User: How does a nanobody grip a surface that mixes flexible, positively charged side chains with exposed hydrophobic ones? The target is signal peptidase I from Chloroflexota.

Target sequence: MLKNLFNQKINIIEKSMEPSLLNGSSIIMRKIIFFYKPKRFDIVHFKNNKKNLIKRVVGLSNETIQVRKGILIINGKRISENYISRNHIFDFPEIVIGKGELFVMGDSRKISIDSRKFGPVKTKNILSFYRF

Starting nanobody: QVQLQESGGGLVQAGGSLRLSCAVSGSTLSILNMGWYRQAPGKQREFVASILSDGETFYRDSVKGRFTISRDNAKNTVYLQMNSLKPEDTAVYYCNADYDASSGFPPGEYYWGQGTQVTVSS

Here is the predicted structure of the unmutated complex.
Amino acid sequence: MLKNLFNQKINIIEKSMEPSLLNGSSIIMRKIIFFYKPKRFDIVHFKNNKKNLIKRVVGLSNETIQVRKGILIINGKRISENYISRNHIFDFPEIVIGKGELFVMGDSRKISIDSRKFGPVKTKNILSFYRF
Amino acid sequence: QVQLQESGGGLVQAGGSLRLSCAVSGSTLSILNMGWYRQAPGKQREFVASILSDGETFYRDSVKGRFTISRDNAKNTVYLQMNSLKPEDTAVYYCNADYDASSGFPPGEYYWGQGTQVTVSS
């Protein structure tokens, strides 16, 4: 299984990343061996409170993030989110993302428990990622 | 509608303790995800701690081990116990809430309190 040295298959067993990742599907993700350099919109796998989670990186280290009238705003600039199927009014005041932190959200914005409720996650805690 | 009222802020010496309260009306804690944010003068608001409807808790690393979030469902109140306070903890502290996805209530609306001032003197 030479793929398993650098990649891992992850089975999706919940709905927080729908429709991008359907419940019951799988994804091949790249393992973090040394150092992960985050890119906006990466899909990441990490542990939080002993649970394995899959979320999308929406905000990067040292950025501010806000949702106003359903629109994502990063560092005061509007950001298009093509991966979500519906606009939602999930207004969220401008908050800061710390050094070495990522703000992660599920694509199913209504049901996802993510950085909006557990805060930013540490970049060093990312176990694997998927990037287009 | 869900309404949140923070209390318990004040002036305290470094190393001291405060307990913030967030009284909830218009709903019950058992179906809400609750959190605390703070905003220092001239800075953006930042996450501090949260407690989900199932009791799972989360903390910002800089407060972990010093702050404890808890709830009392009978009093419909969420608490933030803040120990070993530092001048860097000086901020307005805001309580927030949203309905848990399983609650049967519309998700995706966040409710915020007016804030309570915490000032830690050196």

Advisor: It has to cover the hydrophobic groups without leaving buried charges unpaired. Every structure and binding effect here is computed rather than measured. Numbering runs sequentially along each chain, not by an antibody scheme, and residues are the binder's unless marked as the target's. Each round is compared with the baseline, the best design so far.

User: At the start, S50 hydrogen-bonds to the backbone of target K117, F58 lies against target N48, N49 and F118, Y110 rests on target F92, and E109 has no stable partner. Is S50M+F58A+E109M+Y110D an upgrade?

Advisor: No, a large predicted downgrade, with no reliable bound arrangement. Removing two aromatic rings and a hydroxyl probably strips away too much, though no single edit can be blamed.

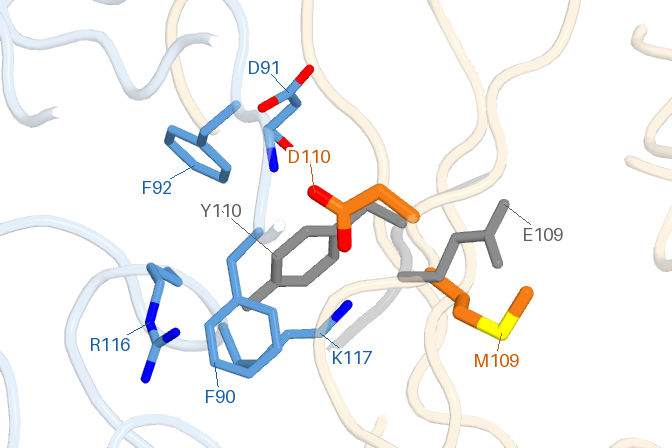
Y110D and E109M laid onto the baseline pose near target F90, F92 and K117, with old side chains gray, new ones orange and target residues blue. Dashes in these pictures mark polar contacts in a single prediction; the text follows the consensus of the predictions, so the two can differ.

User: N33 in CDR1 grazes target K117, and G108 in CDR3 grazes target I89 and F90. Does N33H+G108P improve or worsen binding?

Advisor: It improves predicted binding and becomes the baseline. H33 sits against target I113 and K117, and P108 against target F90 and K110, while P107 leaves that lysine. Both rings plausibly fill loose space, and proline may stiffen the loop, but their contributions cannot be separated.

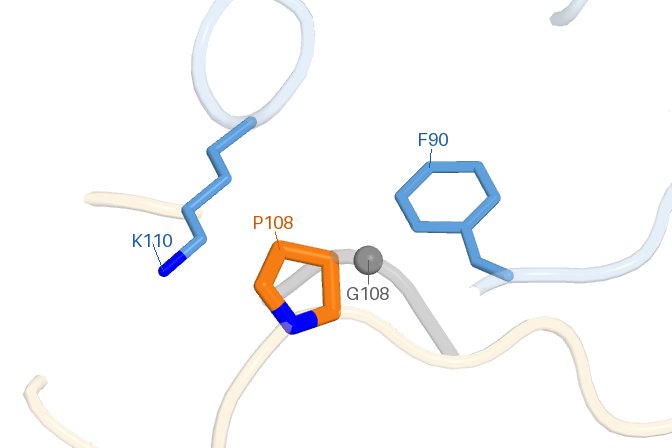
G108P beside target F90 and K110.

User: Besides those H33 contacts, A101 rests on target I111, M34 brushes target K117, and E109 brushes target F90. Identify the impact of H33N+M34D+A101T+E109L.

Advisor: Predicted binding strength decreases. N33 only skims target K117, D34 and L109 find no lasting partner, and T101 meets target K110. Q44 also loses target E94, and P108 loses target K110. Thinner packing may contribute, as may a charge at position 34, which usually faces the nanobody's core.

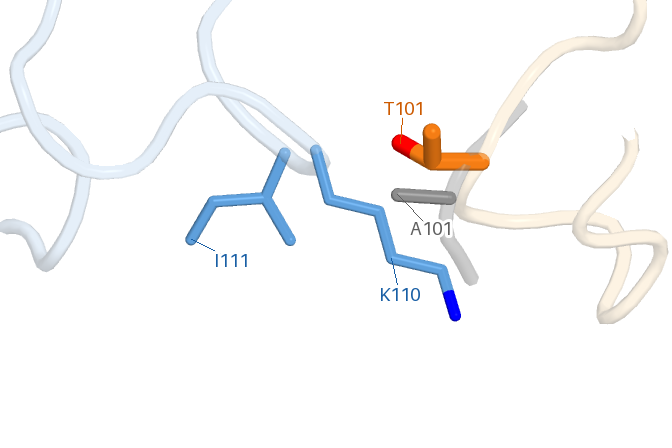
A101T beside target K110 and I111.

User: N96, at the base of CDR3, hardly reaches target K117. Is N96R a gain or a loss?

Advisor: A predicted gain, and it joins the baseline. R96 hydrogen-bonds to the backbone of target R116, probably thanks to its longer reach. D98 gains packing and Y110 a hydrogen bond with target K117, which may also help, although Q44 loses target V96 and P108 loses target K110.

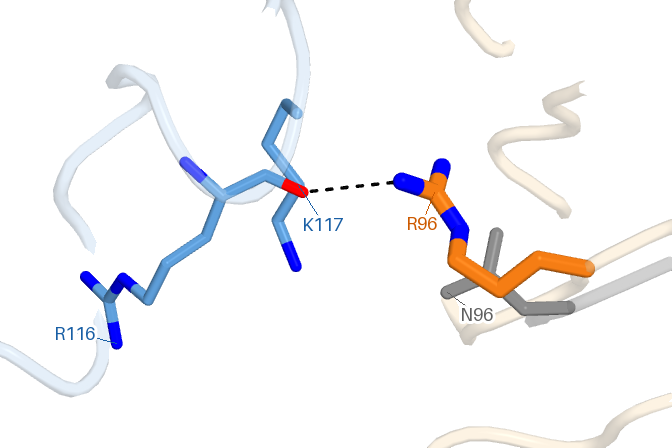
N96R beside target R116 and K117.

User: In CDR2, S50 and F58 keep their starting contacts, while E56 hydrogen-bonds to target N49 and forms a salt bridge with target K51. P108 lies on target F90. Is S50Y+E56D+F58M+P108I an upgrade?

Advisor: No, a severe downgrade in the prediction, which yields no dependable complex. Tyrosine may crowd the target backbone and aspartate may fall short of the lysine, but both ideas are conjecture.

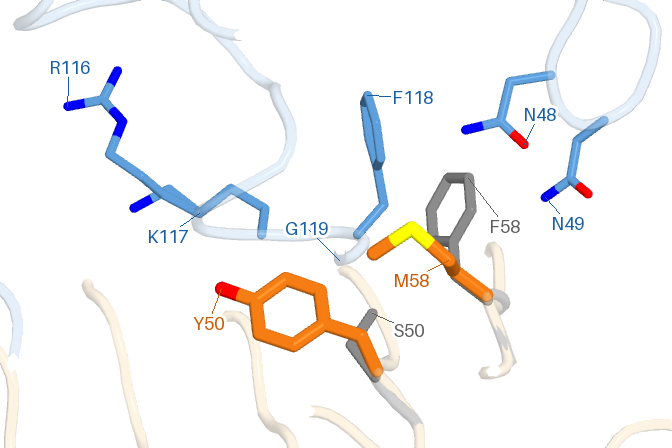
F58M and S50Y laid onto the baseline pose near target N48, N49, K117 and F118.

User: The S50 hydroxyl bonds to the backbone of target K117. Can you tell me whether S50G alone improves or worsens binding?

Advisor: It sharply worsens predicted binding, and the binder can no longer be placed with confidence. Glycine cannot crowd anything, so the likely cost is the missing hydrogen bond, perhaps with added backbone flexibility.

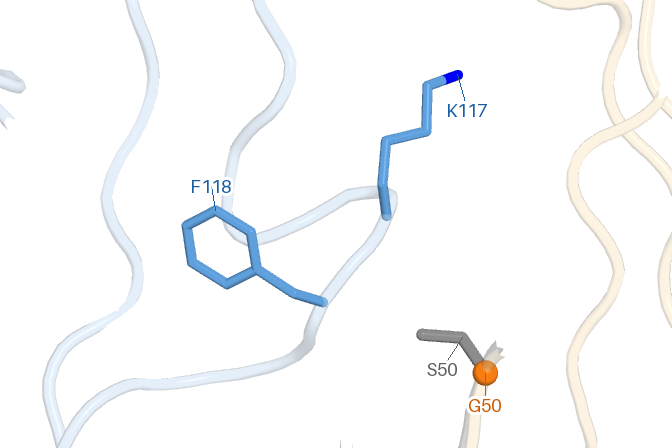
S50G laid onto the baseline pose near target K117 and F118.

User: F58 covers target N48, N49 and F118, and D98 in CDR3 presses against target K117 in a salt bridge. Identify the impact of F58Y+D98S.

Advisor: Computed binding strength decreases. Y58 keeps the same neighbours, whereas S98 scarcely meets the lysine. The lost charge pair is the likelier cause, though this round does not isolate it.

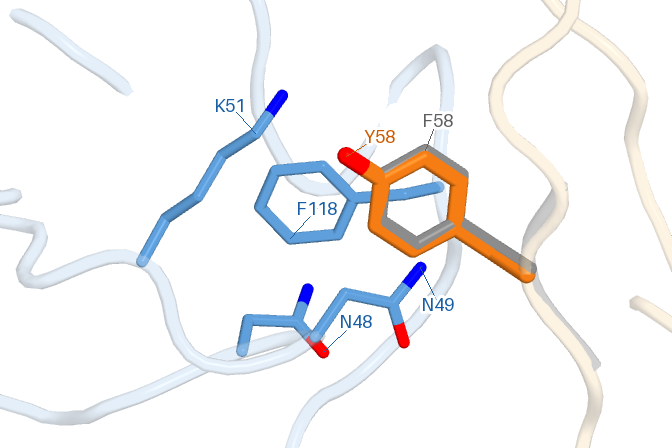
F58Y among target N48, N49, K51 and F118.

User: A101 in CDR3 now only grazes target K110. Is A101S a gain or a loss?

Advisor: Seemingly neither; it is a predicted wash and is not kept. S101 brushes target K110 and I111, probably too lightly to matter. Y110 gains a hydrogen bond to the backbone of target R116 without evident benefit.

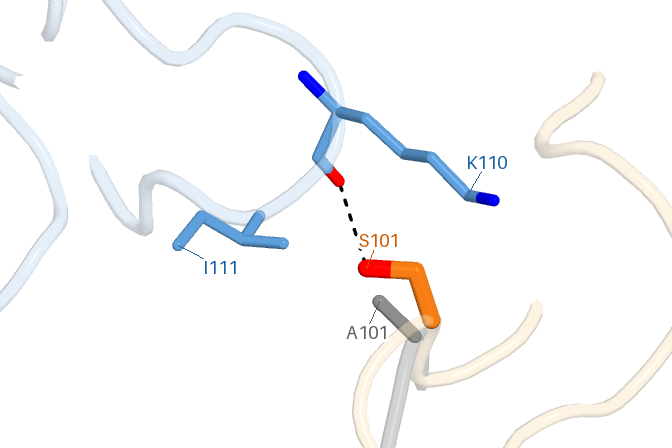
A101S beside target K110 and I111.

User: F58 still lies against target N48, N49 and F118. Is F58Y alone an upgrade?

Advisor: No, more of a predicted sidegrade, so F58 stays. Tyrosine makes the same contacts, suggesting that the ring does the work and the hydroxyl is merely tolerated.

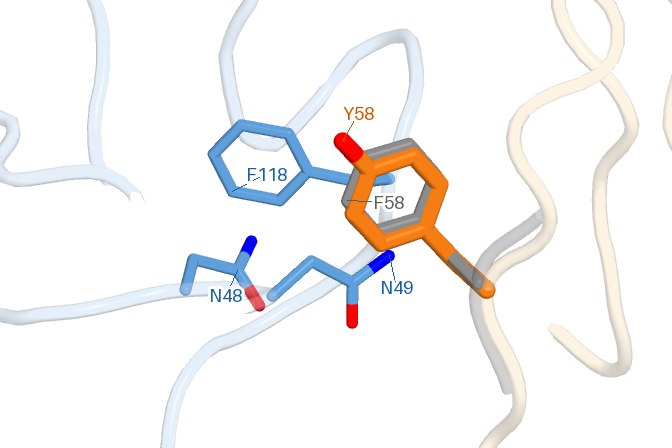
F58Y beside target N48, N49 and F118.

User: S50, D98 and Y110 all bond to target K117. Y110 also leans on target D91 and F92, and F58 covers its usual patch. Does S50N+F58L+D98N+Y110L improve or worsen binding?

Advisor: It greatly worsens modelled binding, leaving no trustworthy pose. Changing the lysine's polar partners together could explain that, as could trading flat rings for branched leucines.

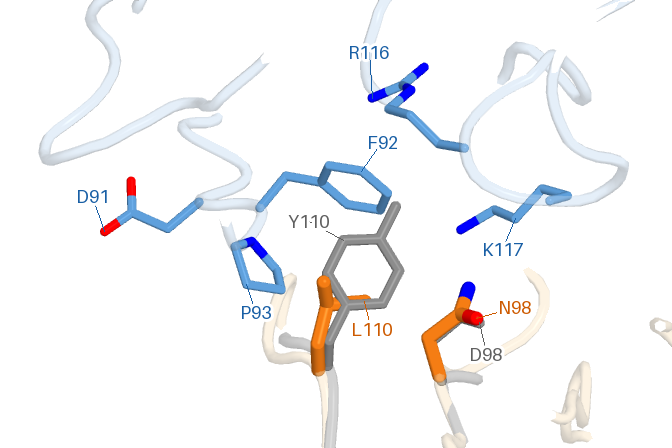
Y110L and D98N laid onto the baseline pose near target D91, F92 and K117.

User: D98 pairs with target K117, while S102 in CDR3 has no consistent contact. Identify the impact of D98S+S102G.

Advisor: Predicted binding strength falls steeply. S98 only skims the lysine and G102 remains unengaged. A new hydrogen bond from Q44 to target E94 apparently cannot offset the missing salt bridge, and glycine may also loosen the loop.

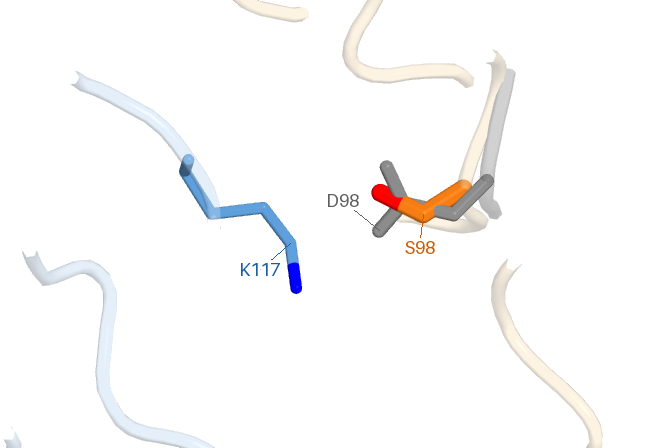
D98S beside target K117.

User: With D98 bridging to target K117 and A101 grazing target K110, is D98S+A101S a gain or a loss?

Advisor: A large predicted loss. S101 still just grazes target K110, and S98 does hydrogen-bond to target K117. A neutral hydrogen bond seems a poor substitute for an opposite charge.

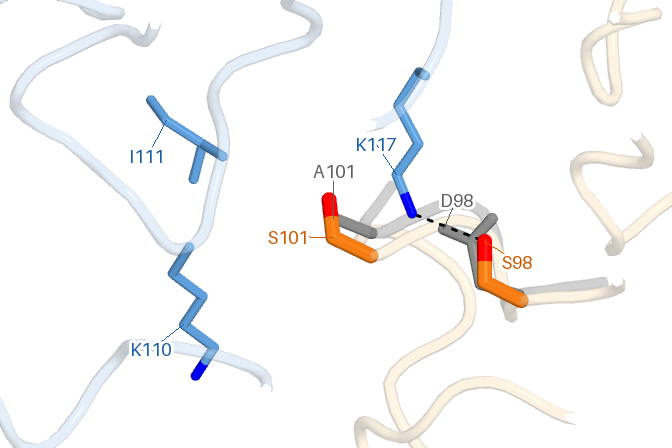
D98S and A101S near target K110, I111 and K117.

User: D98 gives target K117 both packing and a countercharge. Is D98S by itself an upgrade?

Advisor: No, a major predicted downgrade, attributable to this edit alone. S98 hardly reaches the lysine. E109 settles on target F90 and forms its own salt bridge with target K117 without rescuing the design, so the placement of the carboxylate appears to matter. The contacts do not explain why the loss is milder alongside F58Y.

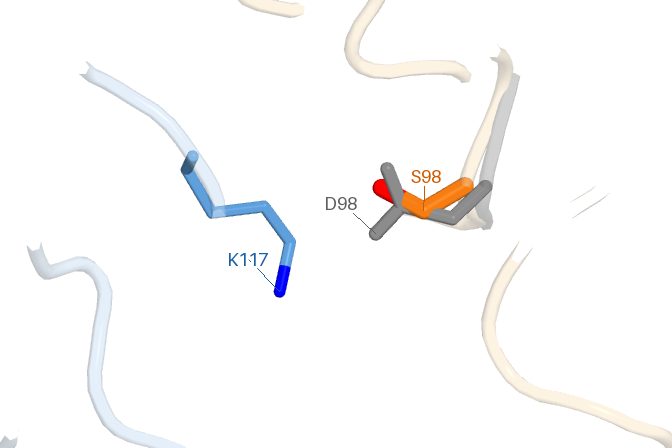
D98S beside target K117.

User: S50 and R96 bond to the backbones of target K117 and R116, respectively. L52 in CDR2 brushes target I113 and K117, and A101 brushes target K110. Does S50T+L52I+R96G+A101S improve or worsen binding?

Advisor: It improves predicted binding and becomes the baseline. T50 keeps the backbone hydrogen bond and, like I52, fits against target K117. S101 meets target F90 and hydrogen-bonds with target K110, while G96 has no stable contact. Q44, F47 and F58 gain packing on target V96, K117 and I113, respectively. R45 loses target I95, F58 loses target N48, and E56 loses its bond to target N49.

The branched threonine and isoleucine may enclose the lysine's hydrocarbon stem more snugly, but no edit can take sole credit. Since R96 helps earlier and A101S alone is neutral, their value may depend on their neighbours.

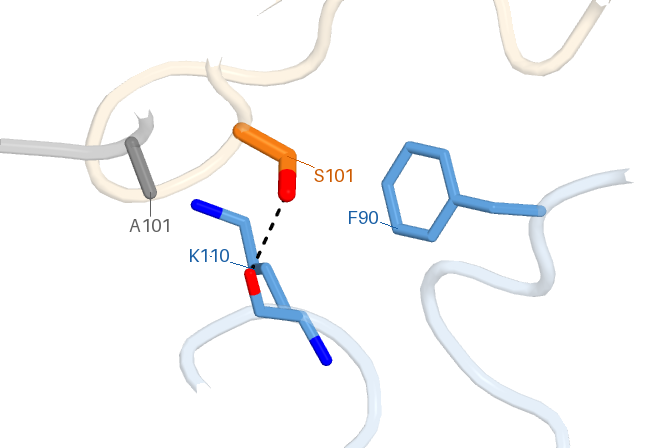
A101S beside target F90 and K110.

User: Y110 now rests on target P93. Is Y110F a gain or a loss?

Advisor: Seemingly a wash in the prediction, so Y110 stays. F110 rests on the same proline, suggesting that the hydroxyl is dispensable in this baseline.

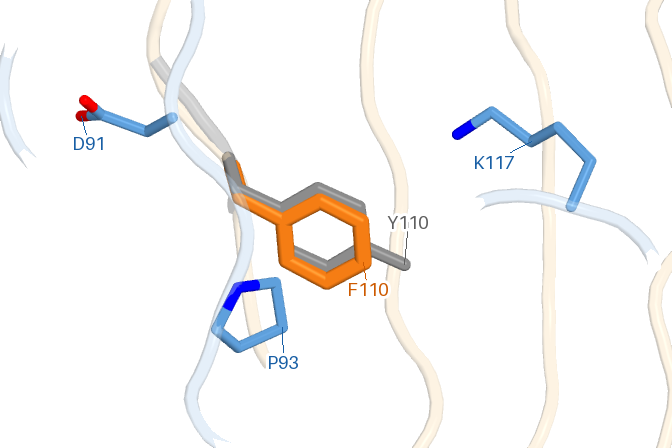
Y110F near target D91, P93 and K117.

User: Which design is best overall?

Advisor: The one carrying N33H+S50T+L52I+N96G+A101S+G108P. It is predicted to bind far better than the start, with a confidently modelled interface.

Final sequence: QVQLQESGGGLVQAGGSLRLSCAVSGSTLSILHMGWYRQAPGKQREFVATIISDGETFYRDSVKGRFTISRDNAKNTVYLQMNSLKPEDTAVYYCGADYDSSSGFPPPEYYWGQGTQVTVSS

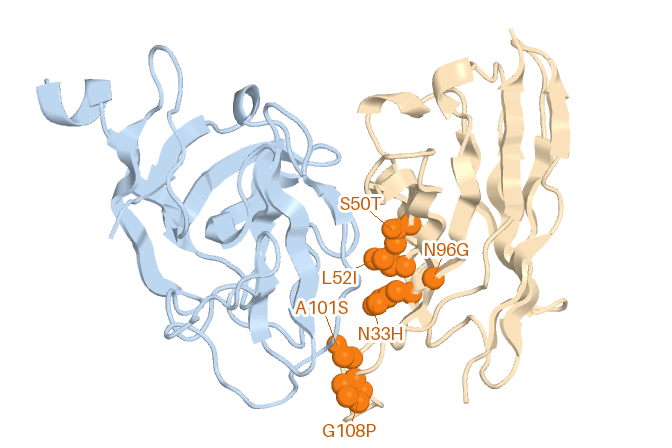
The final complex, with the target pale blue, the binder pale orange and side chains that differ from the start as orange spheres.

User: What does this target want from a binder?

Advisor: The predictions favor surrounding target K117, with aspartate at 98 for its charge and serine or threonine at 50 for its backbone. H33 and I52 add packing there, while S101 and P108 engage target F90, though support for these comes only from combined edits.

Either phenylalanine or tyrosine suits 58 and 110. Position 96 can help with arginine, yet accepts glycine in the best design. E56 pairs with target K51, and framework Y37, F47 and W112 cover target I95, F118 and P93, but none of these is tested alone.

Above all, the predictions favor keeping the charge at 98 and avoiding glycine at 50, and probably larger side chains there too.